# Mutating a minibinder against a DUF1934 family protein

The surface covered by this minibinder was a patch of β-strands and neighbouring loops, mixing aromatic and aliphatic side chains with polar and charged ones. It belonged to a DUF1934 family protein from Lactobacillales. All structures and outcomes described here were computed, and none was tested by experiment.

Target sequence: MQLSEKEIEIVAHEAVATSFVIERFDVPEQLSSLMFRLDVSDHPIDIALIYDSQYNLRAELTGISSKKRFIISEDEMIASNGTKVGTIPAGEWLMALQIAGKPQDKHWACRYTIEGFRSDDII

Starting binder, 74 residues: SAELIADVLKKEAEELKKNKDKKSLEKFLKSVVELLESGELSDENLKVFLVENFKSPREVHSIAVDLIKYINSQ

Predicted structure:
């Protein structure tokens, strides 16, 4: 099921020495996996950090320069590198994005989707 | 006044980095929230402050998340 789809744009007027944003998304009960798709234009993401609804760090990914897909999962066979295997608690999750580039650069854009899967949705 | 506020936050950030405990973190976060609520600190200036006073993107984001956690707990 699709949990979020959003486009983030930062213009130079709002950017400072280094820009970061914190995106929020809601996760329903009974999911076993989350799939993230990031599509970055203009400037890379230096680091992406995903925190679950209990504020545990679930993903740390660096150097995202274009399209990136990764999975956070309770199943170690499915979970992507740079993620922490574990249950998928319901509630508000946080995605912190550090944007490469200086405040003088005019634009940064990232489109993302977040999809949730139940255990019976996979194979 | 603005310079004095920045000095207070910088002092508390240094104490947090030195002590690395809950008490120092809560003191720093409380000061940030008070300054945000009073309008003396903008969201943009807070982001600049965090980037300038903490060495890594991971530290900056961890503190920003701790701030959200603190605000949500109030």
């Amino acid at each position: 099921m699709q949990l979020s789809e959003k486009e983030i744009e930062i213009v130079a007027h709002e950017a400072v020495a280094t820009s970061f944003v914190i995106e929020r998304f809601d996760v329903p009960e009974q999911l076993s996996s989350l799939m993230f798709r990031l599509d970055v234009s203009d400037h890379p993401i230096d680091i992406a950090l995903i925190y679950d609804s209990q504020y545990n760090l679930r993903a740390e990914l660096t150097g995202i320069s274009s399209k990136k897909r990764f999975i956070i999962s309770e199943d170690e066979m499915i979970a992507s590198n740079g993620t922490k295997v574990g249950t998928i608690p319901a509630g508000e999750w946080l995605m912190a994005l550090q944007i490469a580039g200086k405040p003088q650069d005019k634009h940064w854009a990232c489109r993302y989707t977040i999809e949730g899967f139940r255990s019976d949705d996979i194979i | 006044s603005a310079e004095l506020i920045a000095d207070v936050l910088k002092k508390e950030a240094e104490e947090l980095k030195k002590n690395k405990d809950k008490k120092s973190l809560e003191k720093f976060l409380k000061s940030v929230v008070e300054l945000l609520e009073s309008g003396e600190l903008s969201d943009e200036n807070l982001k600049v402050f965090l980037v300038e006073n903490f060495k890594s993107p991971r530290e900056v984001h961890s503190i920003a998340v701790d701030l959200i956690k603190y605000i949500n707990s109030q």

The binder's helix 3 lay against target V16, T18 and F20. Helix 4 crossed the strands, meeting target F20, I22, L49, Y51, E60, L94, A96 and Q98, and reached Y55 in a loop. Each step mutated the working design, the best sequence so far, and was compared with it.

## Step 1: P57D/A64G

With P57D/A64G, the design ranked far worse. Binder P57 had rested on target Q98, and binder A64 on target F20, but the variant could not be placed reliably. Glycine removed a methyl group and may have loosened helix 4, while aspartate added a charge. Either could have been responsible.

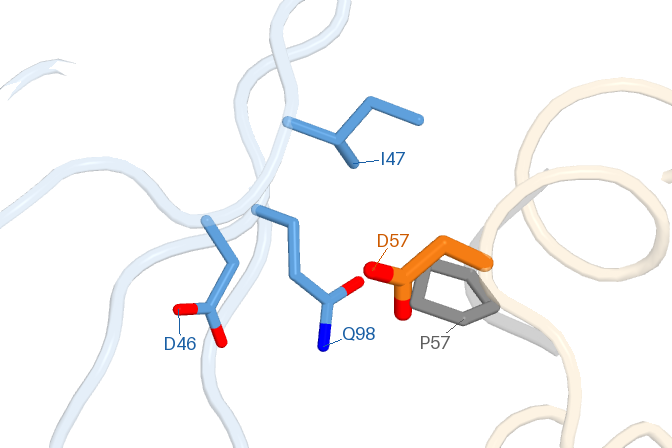
P57D overlaid on the earlier pose, with the old side chain gray, the new one orange and target D46, I47 and Q98 blue. Each close-up shows one of several predicted models, with close polar atoms joined by dashes; only those that persist from model to model count as bonds in the text.

## Step 2: V65D/I68E

V65D/I68E was predicted to diminish binding greatly. Binder V65 had touched target Y51 and L94, and binder I68 had touched target I22 and L94. No dependable pose emerged, plausibly because carboxylates would have had to shed water against this largely nonpolar patch.

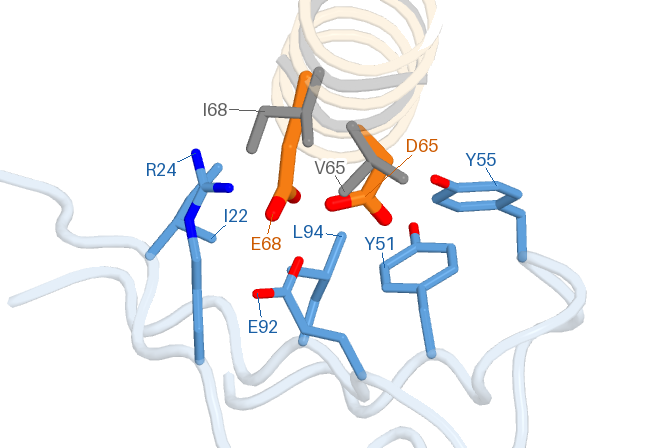
V65D/I68E superimposed on the earlier pose, near target I22, Y51 and L94.

## Step 3: A64V

The predicted effect of A64V was negative. The binder's alanine had sat against target F20, and with valine the binding mode became uncertain. A branched side chain may have been too bulky so close to the ring.

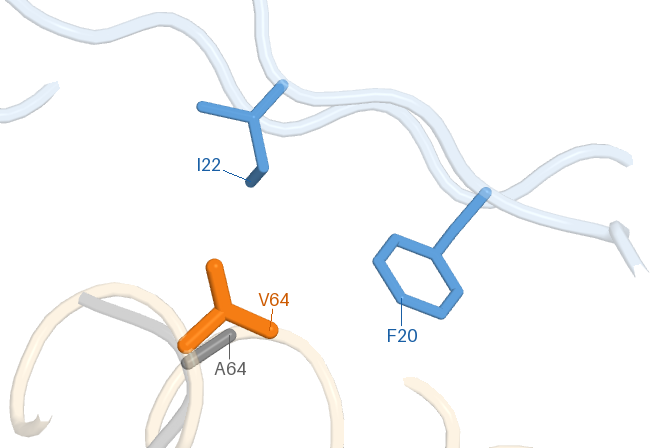
A64V beside target F20 and I22.

## Step 4: K69T

After K69T, predicted affinity fell sharply. The lysine had lain against target Y55, and the variant had no convincing placement. Short, branched threonine probably could not cover the tyrosine as lysine's long chain had, and it was also less suited to a helix.

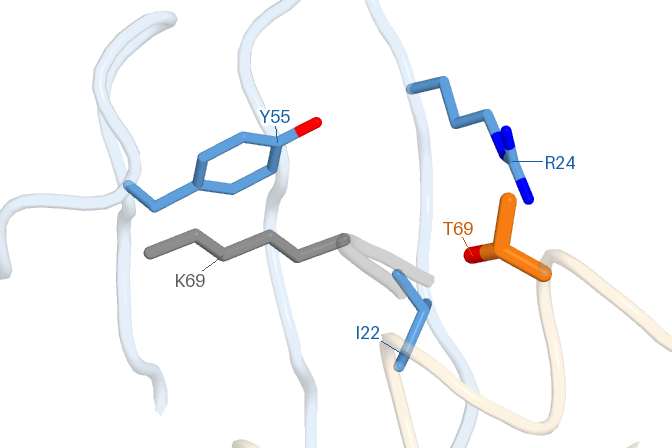
K69T laid onto the earlier pose, with target I22, R24 and Y55.

## Step 5: K47Y

K47Y ranked worse. Binder K47 had both leaned on target F20 and hydrogen-bonded to its backbone. A rigid ring may have fitted less readily than the flexible lysine, though the model was too uncertain to show how.

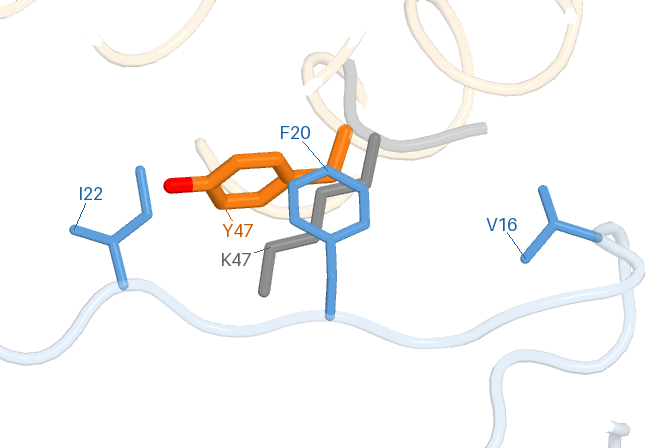
K47Y near target V16, F20 and I22.

## Step 6: E44M

E44M left predicted affinity about the same. The glutamate had contacted target V16, whereas methionine contacted T18 in the same target loop. This position seemed to accept either a charged or a nonpolar side chain, and the mutation was not kept.

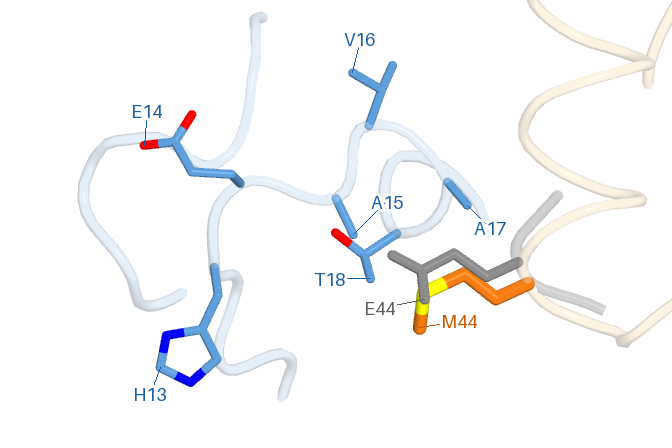
E44M alongside the target stretch from H13 to T18.

## Step 7: V51S

V51S ranked about level with the working design. The valine had packed against target T18, while the smaller serine only grazed target T18 and F20. That packing apparently contributed little, and the starting sequence remained the working design.

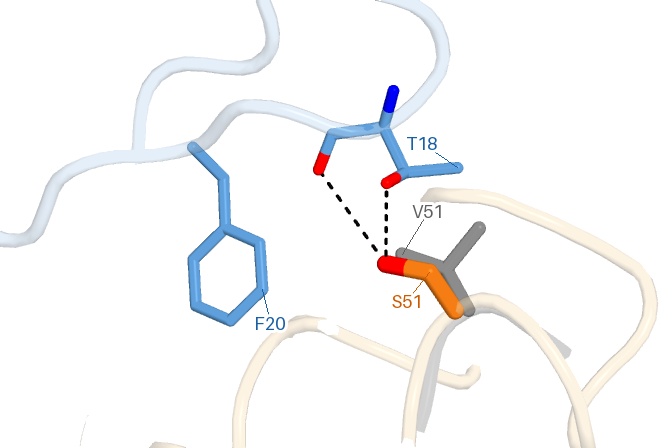
V51S next to target T18 and F20.

## Step 8: V33A/H61L

V33A/H61L was predicted to boost binding greatly. Binder H61 had sat among target F20, L49, A96 and Q98, with a hydrogen bond to Q98. Leucine gave up that bond, kept those neighbours and added target L97. Binder R58 also gained packing against target I47 and L49.

Leucine plausibly suited this mostly hydrophobic site because burying histidine's polar ring had cost more than its hydrogen bond repaid. Binder position 33, in helix 2, had no lasting target contact before or after, but an indirect contribution could not be excluded. Both mutations entered the working design.

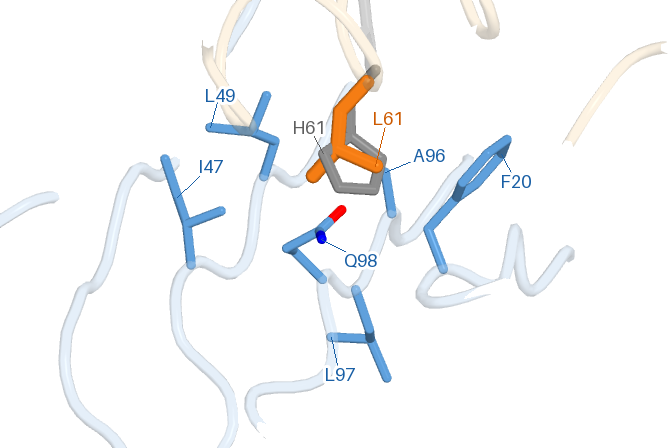
H61L among target F20, I47, L49, A96, L97 and Q98.

## Step 9: L61E/K69R

L61E/K69R had a strongly negative predicted effect, and no trustworthy pose was found. Glutamate put a charge where binder L61 had met target F20, L49 and A96, a likely penalty. Arginine preserved the charge of binder K69, the partner of target Y55, but its own effect remained unknown.

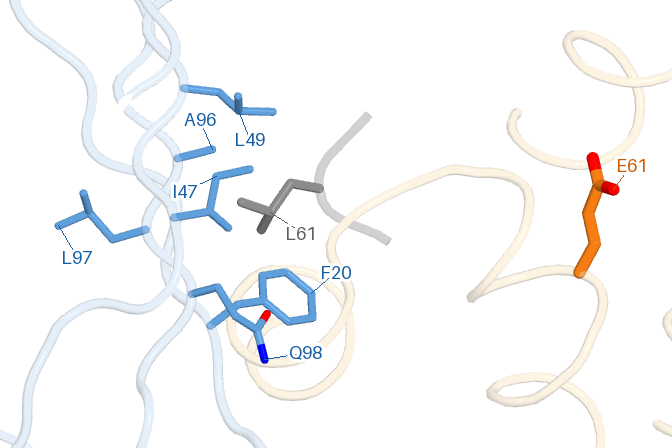
L61E overlaid on the earlier pose, amid target F20, L49, A96 and Q98.

## Step 10: V48T/R58I

With V48T/R58I, predicted affinity fell. Binder R58 had lain along target I47 and L49 and formed a salt bridge with target E60. Isoleucine retained only the I47 contact, and binder L61 lost touch with target L97. Binder position 48 by now made no steady target contact as either valine or threonine, so losing arginine's reach and charge seemed the likelier cause.

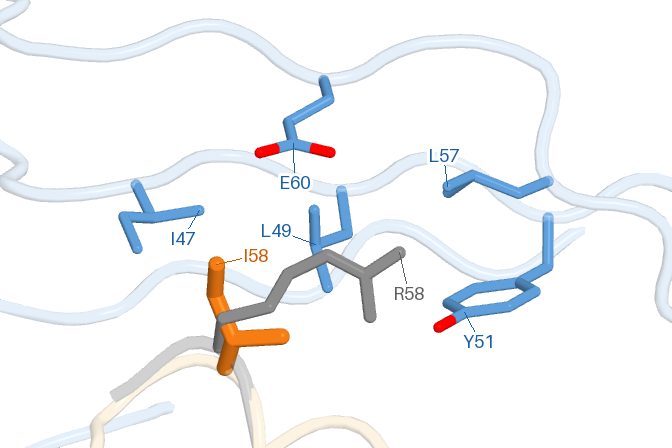
R58I facing target I47, L49 and E60.

## Step 11: V48F/L61W

The V48F/L61W variant ranked far worse and could not be positioned with confidence. Tryptophan may have overfilled the space that leucine had occupied between target F20, L49 and A96. Phenylalanine also added bulk at binder position 48, previously without a stable target contact, so the cause stayed ambiguous.

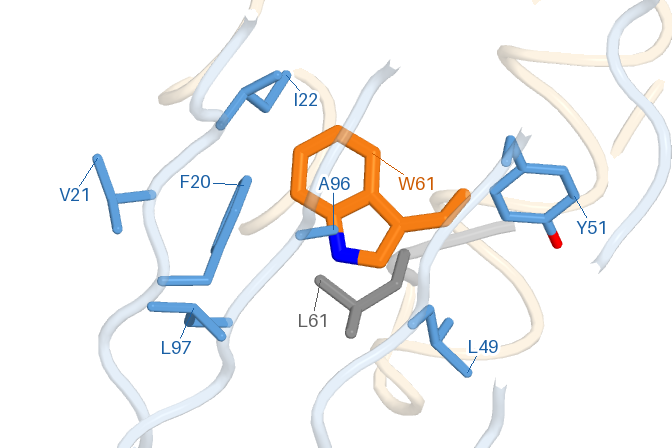
L61W with target F20, I22, L49, Y51 and A96.

## Step 12: V51N/L61Y

V51N/L61Y sent predicted affinity steeply down. Both original residues had touched target F20 in the working design, and their replacements gave no reliable complex. Tyrosine was perhaps too large and polar for the leucine's site, although asparagine could also have weakened helix 3 or its packing.

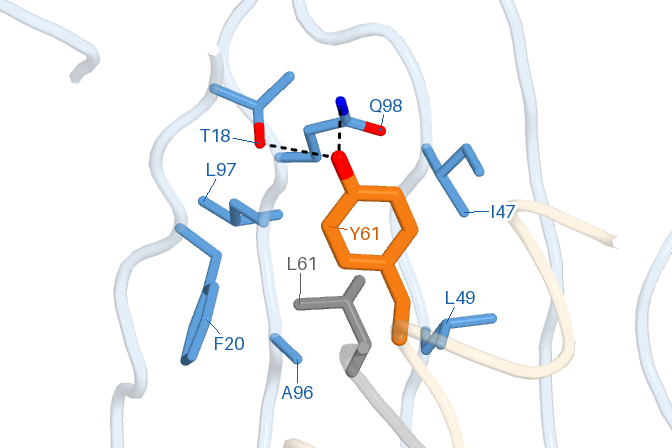
L61Y near target F20, I47, L49 and Q98.

## Step 13: L29A

L29A ranked better and was carried forward alongside V33A/H61L. Neither leucine nor alanine at this helix 2 position made sustained contact with the target, but binder E44 gained a contact with target T18. The smaller side chain may have let the helices settle differently, though the contacts alone did not explain the gain.

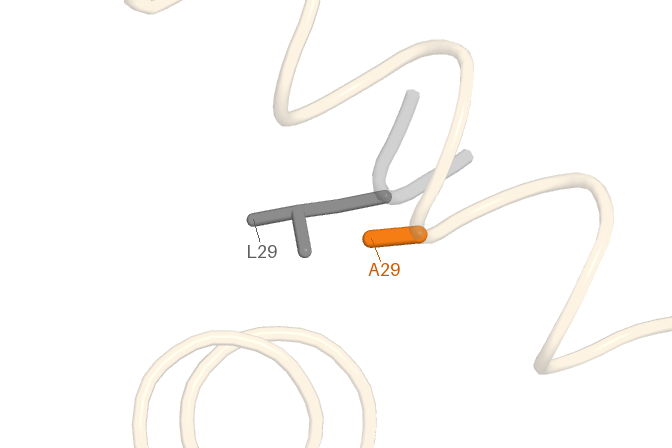
L29A in the binder, with no target residue near enough to be drawn.

## Step 14: K47Y/S62Y

For K47Y/S62Y, the predicted effect was strongly negative. Binder K47 had rested on target F20, while binder S62 had only brushed target Y51. The variant's placement was unresolved. K47Y had already been unfavorable alone, and another large ring may have added crowding.

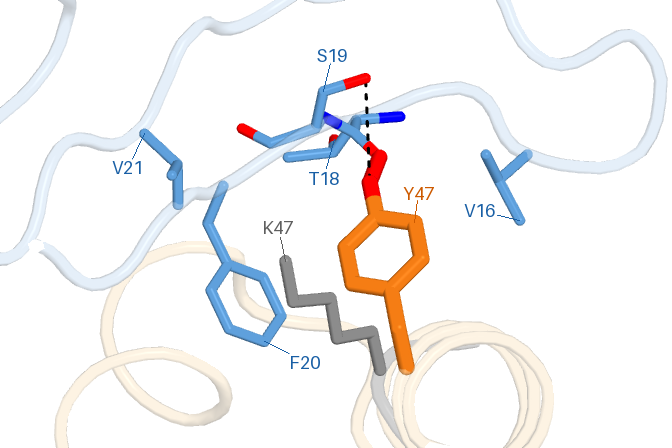
K47Y beside target V16, T18, S19, F20 and V21.

## Step 15: V51W/E52R

V51W/E52R was predicted to diminish binding substantially. Tryptophan exchanged the valine's contact with target F20 for target V16, T18 and Q98. The new arginine just skimmed target A15, where glutamate had made no regular contact, and binder E44 lost target T18. The large indole may have disturbed how helix 3 met the loop, despite touching more of it.

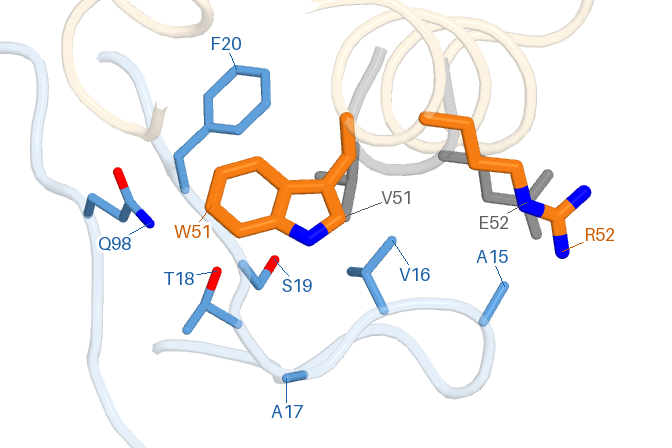
V51W/E52R with target A15, V16, T18, F20 and Q98.

## Step 16: I68L

Following I68L, predicted affinity dropped. Isoleucine had spanned target I22 and L94, but leucine reached only I22. Binder V65 also lost target L94, and binder E44 lost target T18. Because the two side chains were alike in size and hydrophobicity, the position of the branch probably mattered.

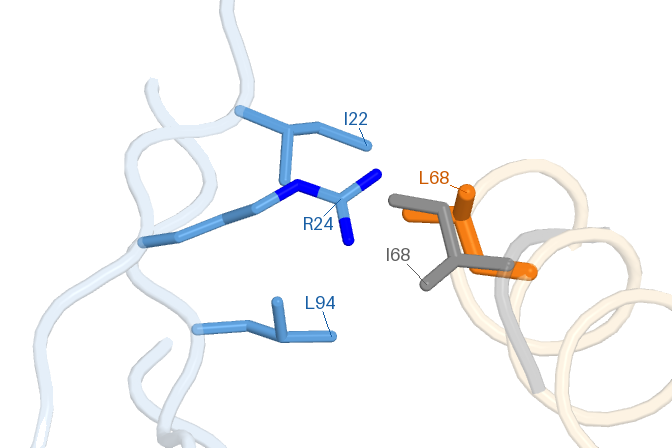
I68L opposite target I22, R24 and L94.

## Step 17: K47Y/P57D

Together, K47Y/P57D ranked far worse. Where lysine had touched target F20, tyrosine met target H13, V16, S19 and F20 and hydrogen-bonded to the backbone of T18 and S19. Aspartate kept the proline's contact with target Q98 but lay near the negatively charged target D46. Binder E44 lost target T18.

Charge repulsion would fit both this result and step 1, although P57D was never tried alone. The tyrosine's additional contacts did not rescue the pair.

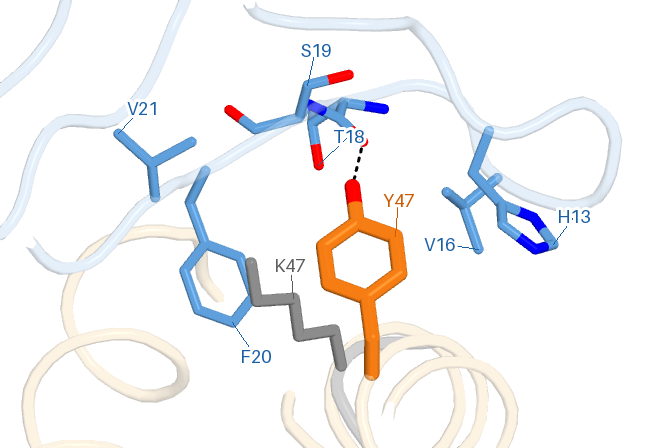
K47Y among target H13, V16, T18, S19 and F20.

## Step 18: K47V

K47V caused a large fall in predicted affinity. Valine still touched target F20, but other contacts shifted: binder V48, L50 and V51 picked up target H13, F20 and V16, respectively, while binder E44 lost target T18 and binder V65 lost target L94. Taken with the tyrosine variants, this suggested that lysine's flexibility, length or charge helped seat the binder.

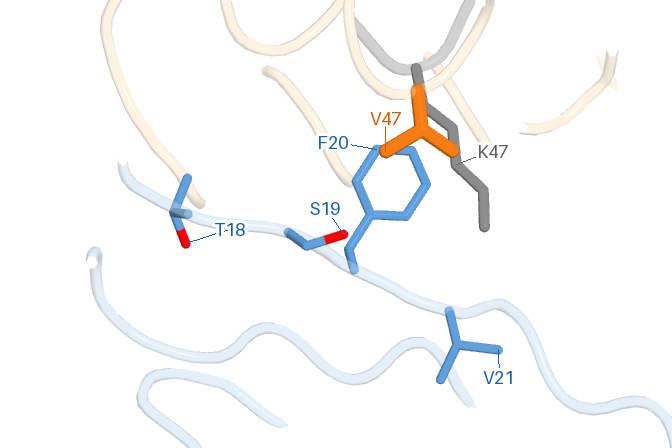
K47V next to target T18, S19, F20 and V21.

## Step 19: R58D

R58D ranked far worse, leaving no credible pose. Aspartate was probably too short to cover target I47 and L49 as arginine had, and it would have offered target E60 a like charge in place of a salt bridge.

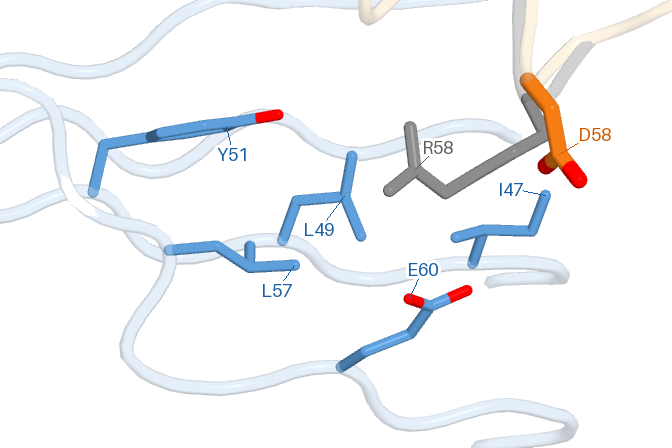
R58D superimposed on the earlier pose, with target I47, L49 and E60.

## The resulting design: L29A/V33A/H61L

The best design carried L29A/V33A/H61L. It ranked far better than the start, and its interface was predicted with confidence.

Final sequence: SAELIADVLKKEAEELKKNKDKKSLEKFAKSVAELLESGELSDENLKVFLVENFKSPREVLSIAVDLIKYINSQ

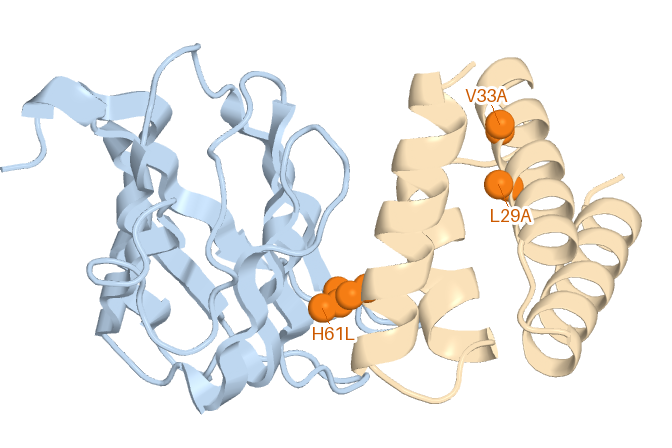
The final complex, with the target pale blue, the binder pale orange and the side chains changed by L29A/V33A/H61L as orange spheres.

## What this target wanted from a binder

The predictions favored a closely fitted, nonpolar face on helix 4. At its centre, binder L61 met target F20, I47, L49, A96 and Q98. Binder V60 and the small A64 also covered target F20, while binder V65 and I68 extended the patch over target Y51, L94 and I22.

Around that core, the models preferred long, positively charged binder side chains: R58 across target I47 and L49 to E60, K47 on target F20, and K69 on target Y55, to which binder N72 also hydrogen-bonded. Binder positions 44 and 51 tolerated methionine and serine in the starting design. Away from the interface, alanine was favored at binder position 29, while alanine at 33 was assessed only together with H61L.

The changes to avoid in the binder, by these predictions, were A64V, I68L and the tested replacements of K47, R58 and K69. Paired mutations also argued, less directly, against acidic residues at positions 57, 61, 65 and 68 and large aromatic rings at 51 and 61.